The target is a bacterial protein containing a CRM domain, a small fold known for binding RNA. The sequence used here may be just one domain of the protein.

Target sequence: MNAKKRSKLSSLSHHLDPLVFIGRGGVNDGVINSIEKNIEKYELIKVKFNDHKENKKELSKKISETLDCEVVKIIGHTLILYKENSDSEKRSIKV

The starting binder is a minibinder of 87 residues: QSIEEIFEEYIEITFLLFYIFEQDYEQLLQELEQEYEQELQQQNQGQQQQIEQEYEEDLEDLDEQFYEDFFLLIAELNEELYQILFA

The two are predicted to dock like this:
Amino acid sequence: MNAKKRSKLSSLSHHLDPLVFIGRGGVNDGVINSIEKNIEKYELIKVKFNDHKENKKELSKKISETLDCEVVKIIGHTLILYKENSDSEKRSIKV
Amino acid sequence: QSIEEIFEEYIEITFLLFYIFEQDYEQLLQELEQEYEQELQQQNQGQQQQIEQEYEEDLEDLDEQFYEDFFLLIAELNEELYQILFA
């Protein structure tokens, strides 16, 4: 992902509320499934770290590798994820 | 479309991209500050120093990311201009 695309995606993310929350259970199968469902539908989502903040960079990498999605930014306790929908008719974000 | 019109559009798009990029940074900084303020309100005095250190680290990460992307954006726009002029 280049800087132009990252800047546009980050700018678009400001209006978003977190849809998935990472609690004491960390990045378990439930969290992964929730992220997968939401990112398929919305392509650009926020994930909030309510716990495990000290491991946020490592956990964000795990999510990115597991779901083949891109980390747009990690800001404080918020992770911004992007995955272009493979079905061009379902795409909602143009970058 | 003339070459002058293409170049003027490129300059206008470049200005807009940097404006959006700088506005994005300002909004991210505000969001980080708001998270910090909320965390301080919820914690005891014994945790205040740790929370302040965490904020400083996140602010440094935000600034590092900003400057890395700033120079990458310059490089990307220079490559696009080179393609317009010499391709």

The site on the target is rich in basic side chains. A helical stretch presents Ala3, Lys4, Arg6, Ser10, Ser11 and His14, with Asn2 just before it. Strands supply Lys48, Lys73, Ile74, Ile75 and Thr78, loops supply Lys53, Gly76 and His77, and Lys56 lies in another helix. The binder faces this surface with two helices.

All structures and binding effects described here are computed, not measured. Each mutant is built from and compared with the working design, the best sequence found up to that point.

## Mutant 1: Glu35

Changing glutamate 35 to aspartate, in the binder's first helix, gives a poorer predicted binder. Glu35 forms a salt bridge with target Lys48, lies against His77 and hydrogen bonds to its backbone. Aspartate is one methylene shorter but keeps these interactions, so the local contacts do not explain the loss. Farther away, binder Asp69 leaves target Ala3 and pairs with Lys73, which may reflect a small shift of the whole binder.

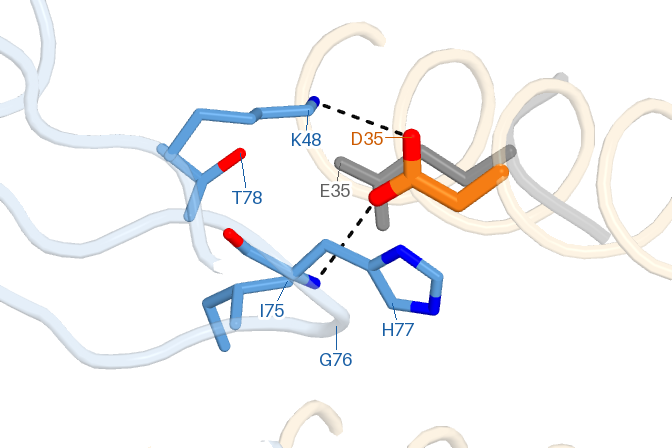
Glutamate 35 to aspartate near target Lys48 and His77, with the old side chain in gray, the new one in orange and target residues in blue. The close-ups each come from a single predicted structure, whose polar contacts are dashed; the text goes by what most predictions agree on, which may be fewer bonds.

## Mutant 2: Gln27

Glutamine 27 to lysine, also in the first helix, is predicted to be tolerated. Both side chains rest against target His14, so a flexible, unbranched chain seems to serve whether its tip is neutral or positive. With nothing gained, Gln27 stays.

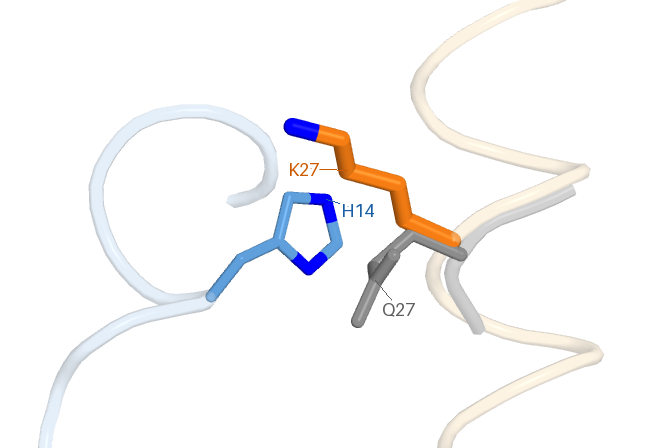
Glutamine 27 to lysine beside target His14.

## Mutant 3: Glu35

With glutamate 35 to isoleucine, the modelled interface deteriorates sharply. A hydrocarbon side chain can neither pair with target Lys48 nor hydrogen bond to the His77 backbone, and Ile35 only grazes Ile75, Gly76 and His77. Binder Asp24 also loses its bond to the backbone of target Ser11. The missing carboxylate probably accounts for the larger penalty compared with aspartate.

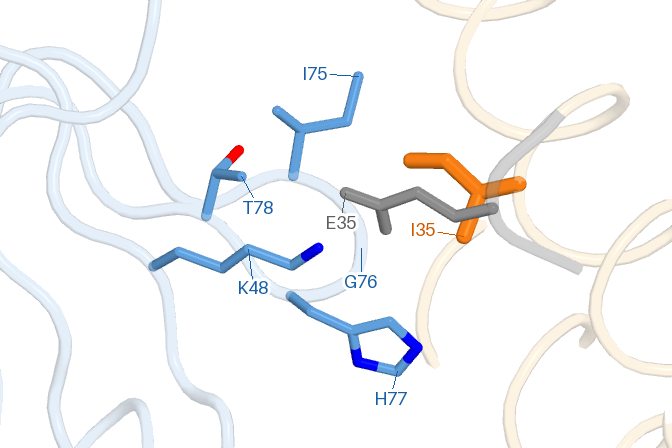
Glutamate 35 to isoleucine, with target Lys48 and Ile75 through Thr78.

## Mutant 4: Glu54

Glutamate 54 to glycine, in the binder's second helix, leaves predicted binding essentially unchanged. Glu54 only skims target Lys53 and His77, and glycine makes no lasting contact. There is evidently little to lose here, and the working design keeps its glutamate.

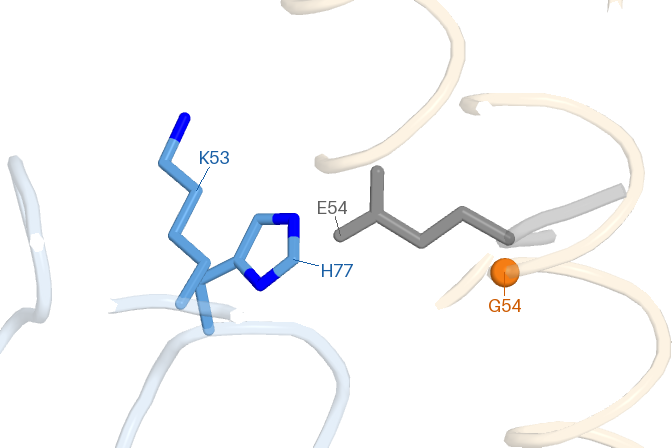
Glutamate 54 to glycine near target Lys53 and His77.

## Mutant 5: Leu72

Leucine 72 to tyrosine is predicted to weaken binding. From the second helix, Leu72 brushes target Ala3 and Arg6, while the larger ring brushes only Ala3. Nearby, binder Asp69 loses touch with Ala3 and takes over from Asp24 as the partner of target Lys73. The added bulk brings no new packing and may disturb its neighbors.

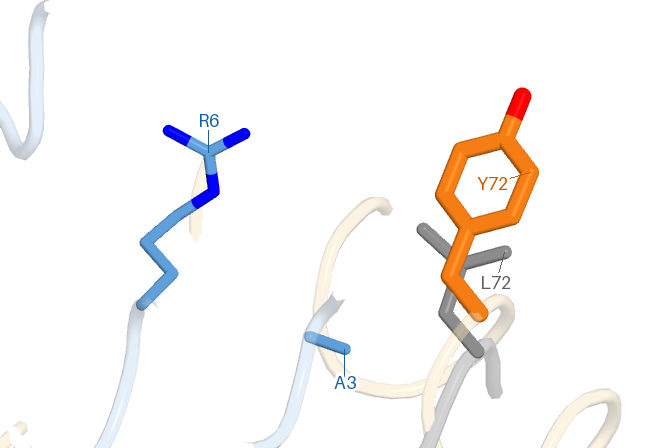
Leucine 72 to tyrosine near target Ala3 and Arg6.

## Mutant 6: Glu76

After glutamate 76 to arginine, the design is far less likely to bind, by the model. Glu76, in the second helix, nestles against target Asn2 and Ala3 and hydrogen bonds to the backbone of Ala3 and Lys4. The first turn of a helix exposes amide NH groups and carries a partial positive charge, which suits a carboxylate. Arginine offers the opposite charge and cannot accept those bonds. The model finds no reliable placement for this mutant, so its contacts cannot be described.

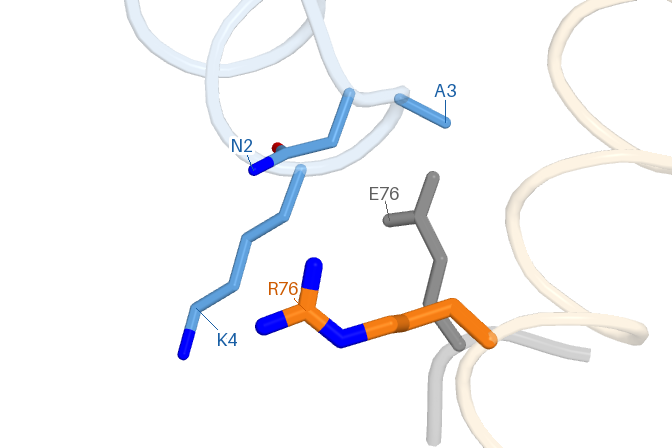
Glutamate 76 to arginine, with target Asn2, Ala3 and Lys4.

## Mutant 7: Glu76

Glutamate 76 to alanine is predicted to be severely damaging. The methyl group hardly reaches target Lys4, and the backbone hydrogen bonds vanish. The losses spread: binder Leu17 leaves target Lys4, and the salt bridges from Asp24 to target Lys73 and from Glu35 to target Lys48 break. Since alanine adds neither bulk nor positive charge, the two substitutions together suggest that the glutamate itself anchors the binder.

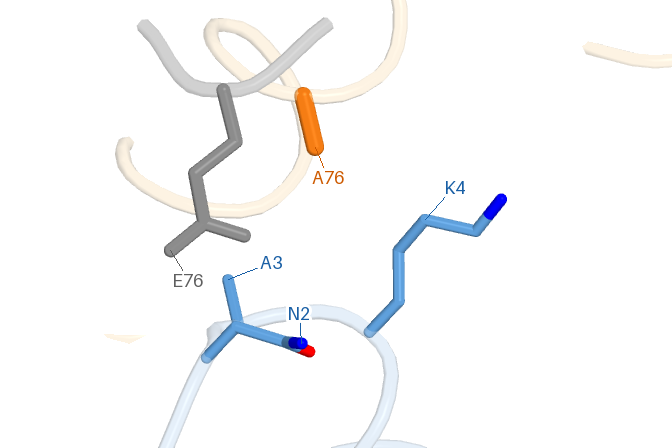
Glutamate 76 to alanine beside target Asn2, Ala3 and Lys4.

## Mutant 8: Glu39

With glutamate 39 to aspartate, in the first helix, the modelled interface improves. Glu39 reaches out to target Lys53, whereas the shorter aspartate settles against His77 and hydrogen bonds to it. Lys53 now pairs with binder Asp58. Binder Leu32 and Leu62 close onto target Ile75, although Leu28 leaves it and Asp24 loses its salt bridge to target Lys73.

The shorter acid appears to allow a snugger fit around the target's Ile75 to His77 segment without leaving Lys53 unpaired. This mutant becomes the working design.

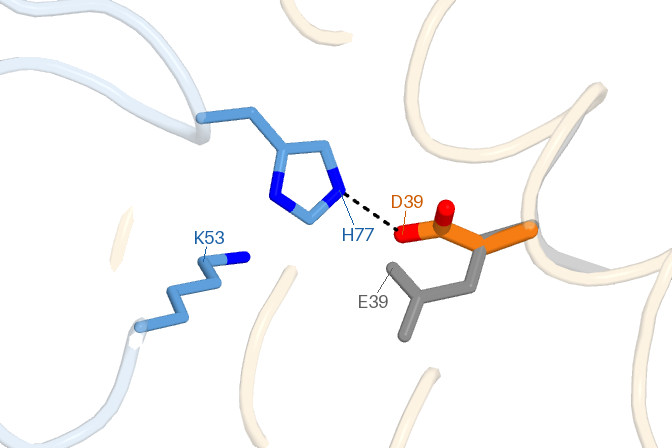
Glutamate 39 to aspartate, with target Lys53 and His77.

## Mutant 9: Glu35

Glutamate 35 to isoleucine, now alongside Asp39, makes a much poorer predicted binder. In this background Glu35 pairs with target Lys48, lies against Gly76 and His77, and hydrogen bonds to Thr78 and the His77 backbone. Isoleucine retains only nonpolar contact with His77. Binder Asp58, Leu62 and Gln65 also lose contacts, with target Lys53, Ile75 and Ile74 respectively. In both backgrounds, hydrophobic contact seems unable to replace this polar network.

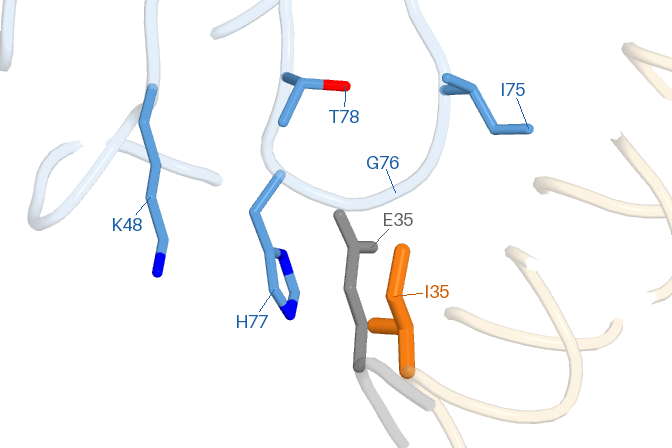
Glutamate 35 to isoleucine, shown with target Lys48, Gly76, His77 and Thr78.

## Mutant 10: Leu28

Leucine 28 to glutamate lowers the predicted likelihood of binding. Leu28, in the first helix, touches target His14 and Lys73. Glutamate keeps both contacts and adds a salt bridge to Lys73, so the contacts alone do not account for the result. One possibility is that stripping water from a carboxylate here costs more than the ion pair returns.

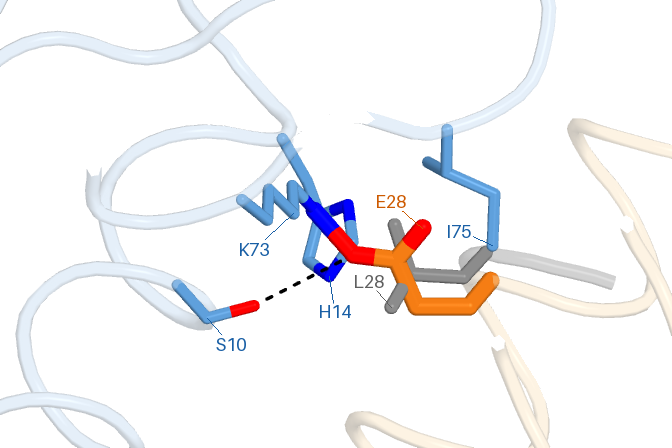
Leucine 28 to glutamate near target His14 and Lys73.

## Mutant 11: Glu54

Glutamate 54 to arginine has no appreciable effect on predicted binding. In the current working design, binder Glu54 forms a salt bridge with target Lys53. Arginine lies against that lysine despite their like charges, and binder Asp58 loses its own bridge to it, while Leu28 regains target Ile75. As with glycine, the position appears forgiving, perhaps because it is exposed to solvent. Glu54 is retained.

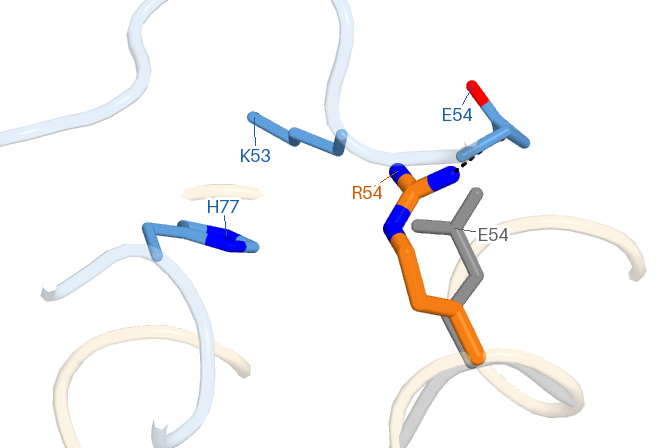
Glutamate 54 to arginine near target Lys53, Glu54 and His77.

## Mutant 12: Asp24

Aspartate 24 to glutamate is predicted to weaken binding greatly. Asp24, in the first helix, sits against target Ser10 and hydrogen bonds to Ser10, His14 and the Ser11 backbone. Glutamate keeps only the bond to Ser10. Binder Phe21 gains contact with target Ser7, but Leu17 and Glu80 both lose target Lys4. Since the charge is unchanged, the extra length is the likely cause, perhaps pushing the helices out of register.

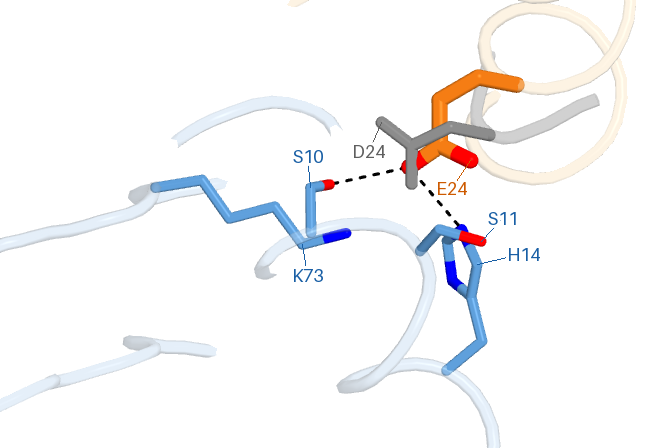
Aspartate 24 to glutamate, with target Ser10, Ser11 and His14.

## Mutant 13: Asp61

The modelled interface deteriorates markedly with aspartate 61 to leucine. Asp61, in the second helix, rests on target Ile75. Leucine might seem the natural partner for an isoleucine, yet it makes only glancing contact with Ile74 and Ile75. Binder Asp24 and Glu35 lose hydrogen bonds to target Ser11 and Thr78, and Asp39 replaces Glu54 in pairing with target Lys53. A bulkier, uncharged residue apparently unsettles the pose, though size and charge cannot be separated here.

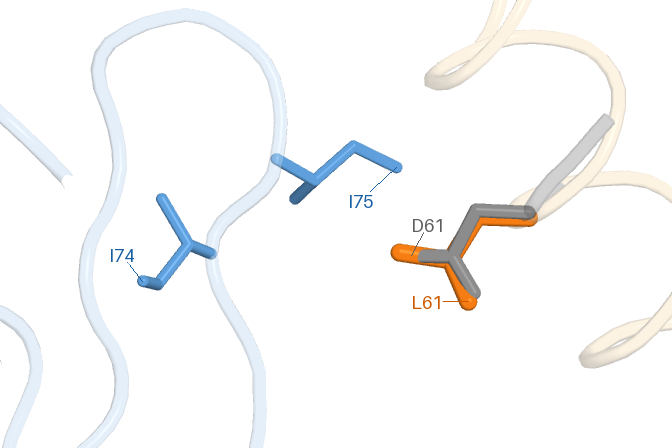
Aspartate 61 to leucine near target Ile74 and Ile75, with the old binder laid onto the new pose.

## Mutant 14: Asp58

Aspartate 58 to glutamine yields a far poorer predicted binder. From the second helix, Asp58 forms salt bridges with target Lys53 and Lys56. The neutral amide forms neither and lies against Gly76 instead. Binder Glu54 also loses target Lys53, and Glu35 loses target Thr78. These neighboring lysines probably need a negative charge between them.

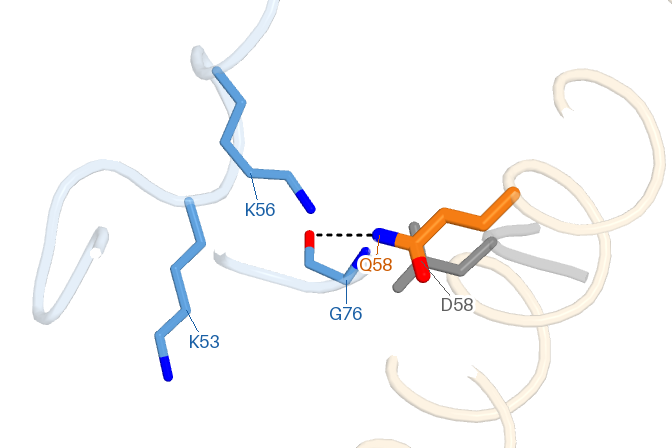
Aspartate 58 to glutamine, with target Lys53, Lys56 and Gly76.

## Mutant 15: Asp69

Aspartate 69 to glutamate is predicted to strengthen binding. Asp69, in the second helix, touches target Ala3 and forms salt bridges with Arg6 and Lys73. Glutamate engages only Arg6, lying along its side chain as well as pairing with its charge. Binder Glu76 gains contact with target Lys4, while Asp24 loses its bond to the Ser11 backbone.

The longer side chain may meet the arginine with better geometry, and glutamate also favors a helix more than aspartate does. The mutation joins Asp39 in the working design.

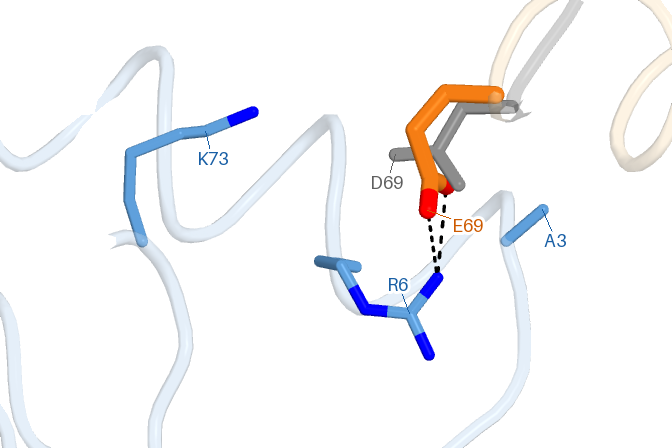
Aspartate 69 to glutamate near target Ala3, Arg6 and Lys73.

## Mutant 16: Asp24

The model rates aspartate 24 to tyrosine as highly damaging. Asp24 fits against target Ser10 and Ser11 and hydrogen bonds to Ser10 and His14, whereas tyrosine merely leans on His14. Binder Leu17, Gln27 and Leu28 lose contact with target Lys4, His14 and Lys73 respectively, and new polar contacts from Asp39 and Asp58 do not compensate. Both glutamate and tyrosine are larger than aspartate, suggesting that there is room only for a short side chain.

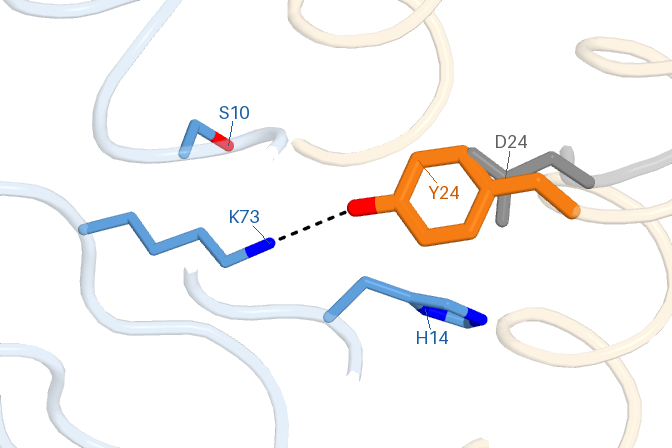
Aspartate 24 to tyrosine near target Ser10 and His14, with the old binder laid onto the new pose.

## Mutant 17: Gln27

Glutamine 27 to isoleucine makes binding less likely, by the model. Both residues touch target His14, so the contacts offer no explanation. Given that lysine was tolerated earlier, the position may prefer a long, polar-tipped side chain to a branched hydrophobic one.

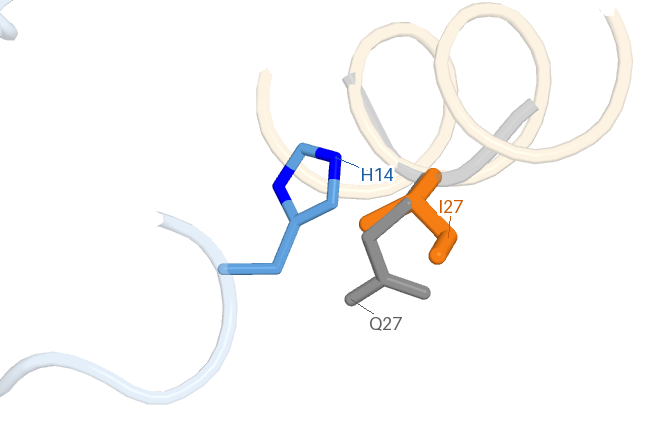
Glutamine 27 to isoleucine beside target His14.

## Mutant 18: Leu72

Leucine 72 to alanine is predicted to weaken binding. The faint contact with target Arg6 disappears, leaving only a light touch on Ala3. Such small changes explain little, but because tyrosine also loses that contact and fares worse, leucine may be the size that best fits this edge of the interface.

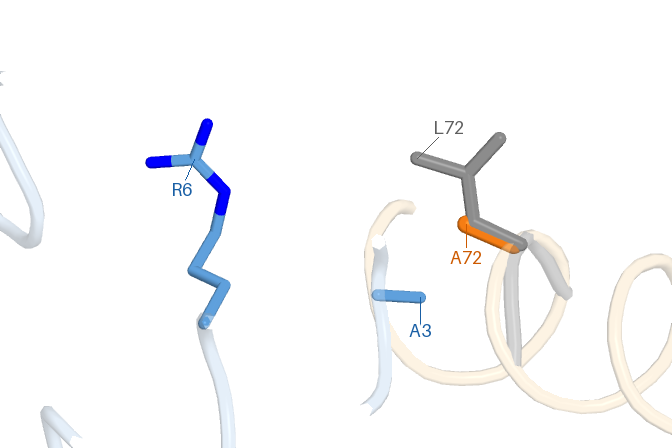
Leucine 72 to alanine near target Ala3 and Arg6.

## What the target asks of a binder

The best design is mutant 15, a better predicted binder than the start, with a confidently modelled interface. It carries glutamate 39 to aspartate and aspartate 69 to glutamate.

Final sequence: QSIEEIFEEYIEITFLLFYIFEQDYEQLLQELEQEYEQDLQQQNQGQQQQIEQEYEEDLEDLDEQFYEEFFLLIAELNEELYQILFA

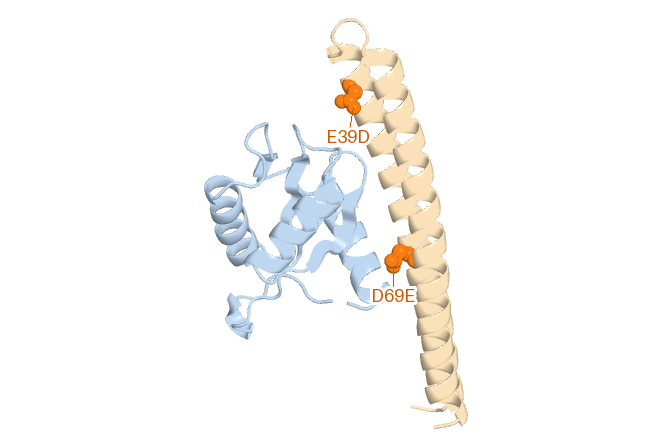
The final complex, with the target in pale blue, the binder in pale orange and the side chains that differ from the start as orange spheres.

The predictions favor acidic side chains placed precisely against this basic surface. Binder Glu76 caps the target helix at Ala3 and Lys4, Asp24 fits against target Ser10 and His14, Glu35 links target Lys48 to His77 and Thr78, and Asp58 pairs with target Lys53 and Lys56. Length matters along with charge: aspartate is preferred at binder positions 24 and 39, and glutamate at 35 and 69.

Around these anchors, the model favors keeping Asp61 beside target Ile75, leucine at binder positions 28 and 72, and a flexible polar residue at 27. Position 54 tolerates very different side chains. Binder Leu32 and Leu62 cover target Ile75 but are untested by mutation. The changes to avoid, by these predictions, are removing an anchoring carboxylate, enlarging residue 24, making residue 61 a bulky hydrophobe, and trading Leu28 for an acid to gain a salt bridge.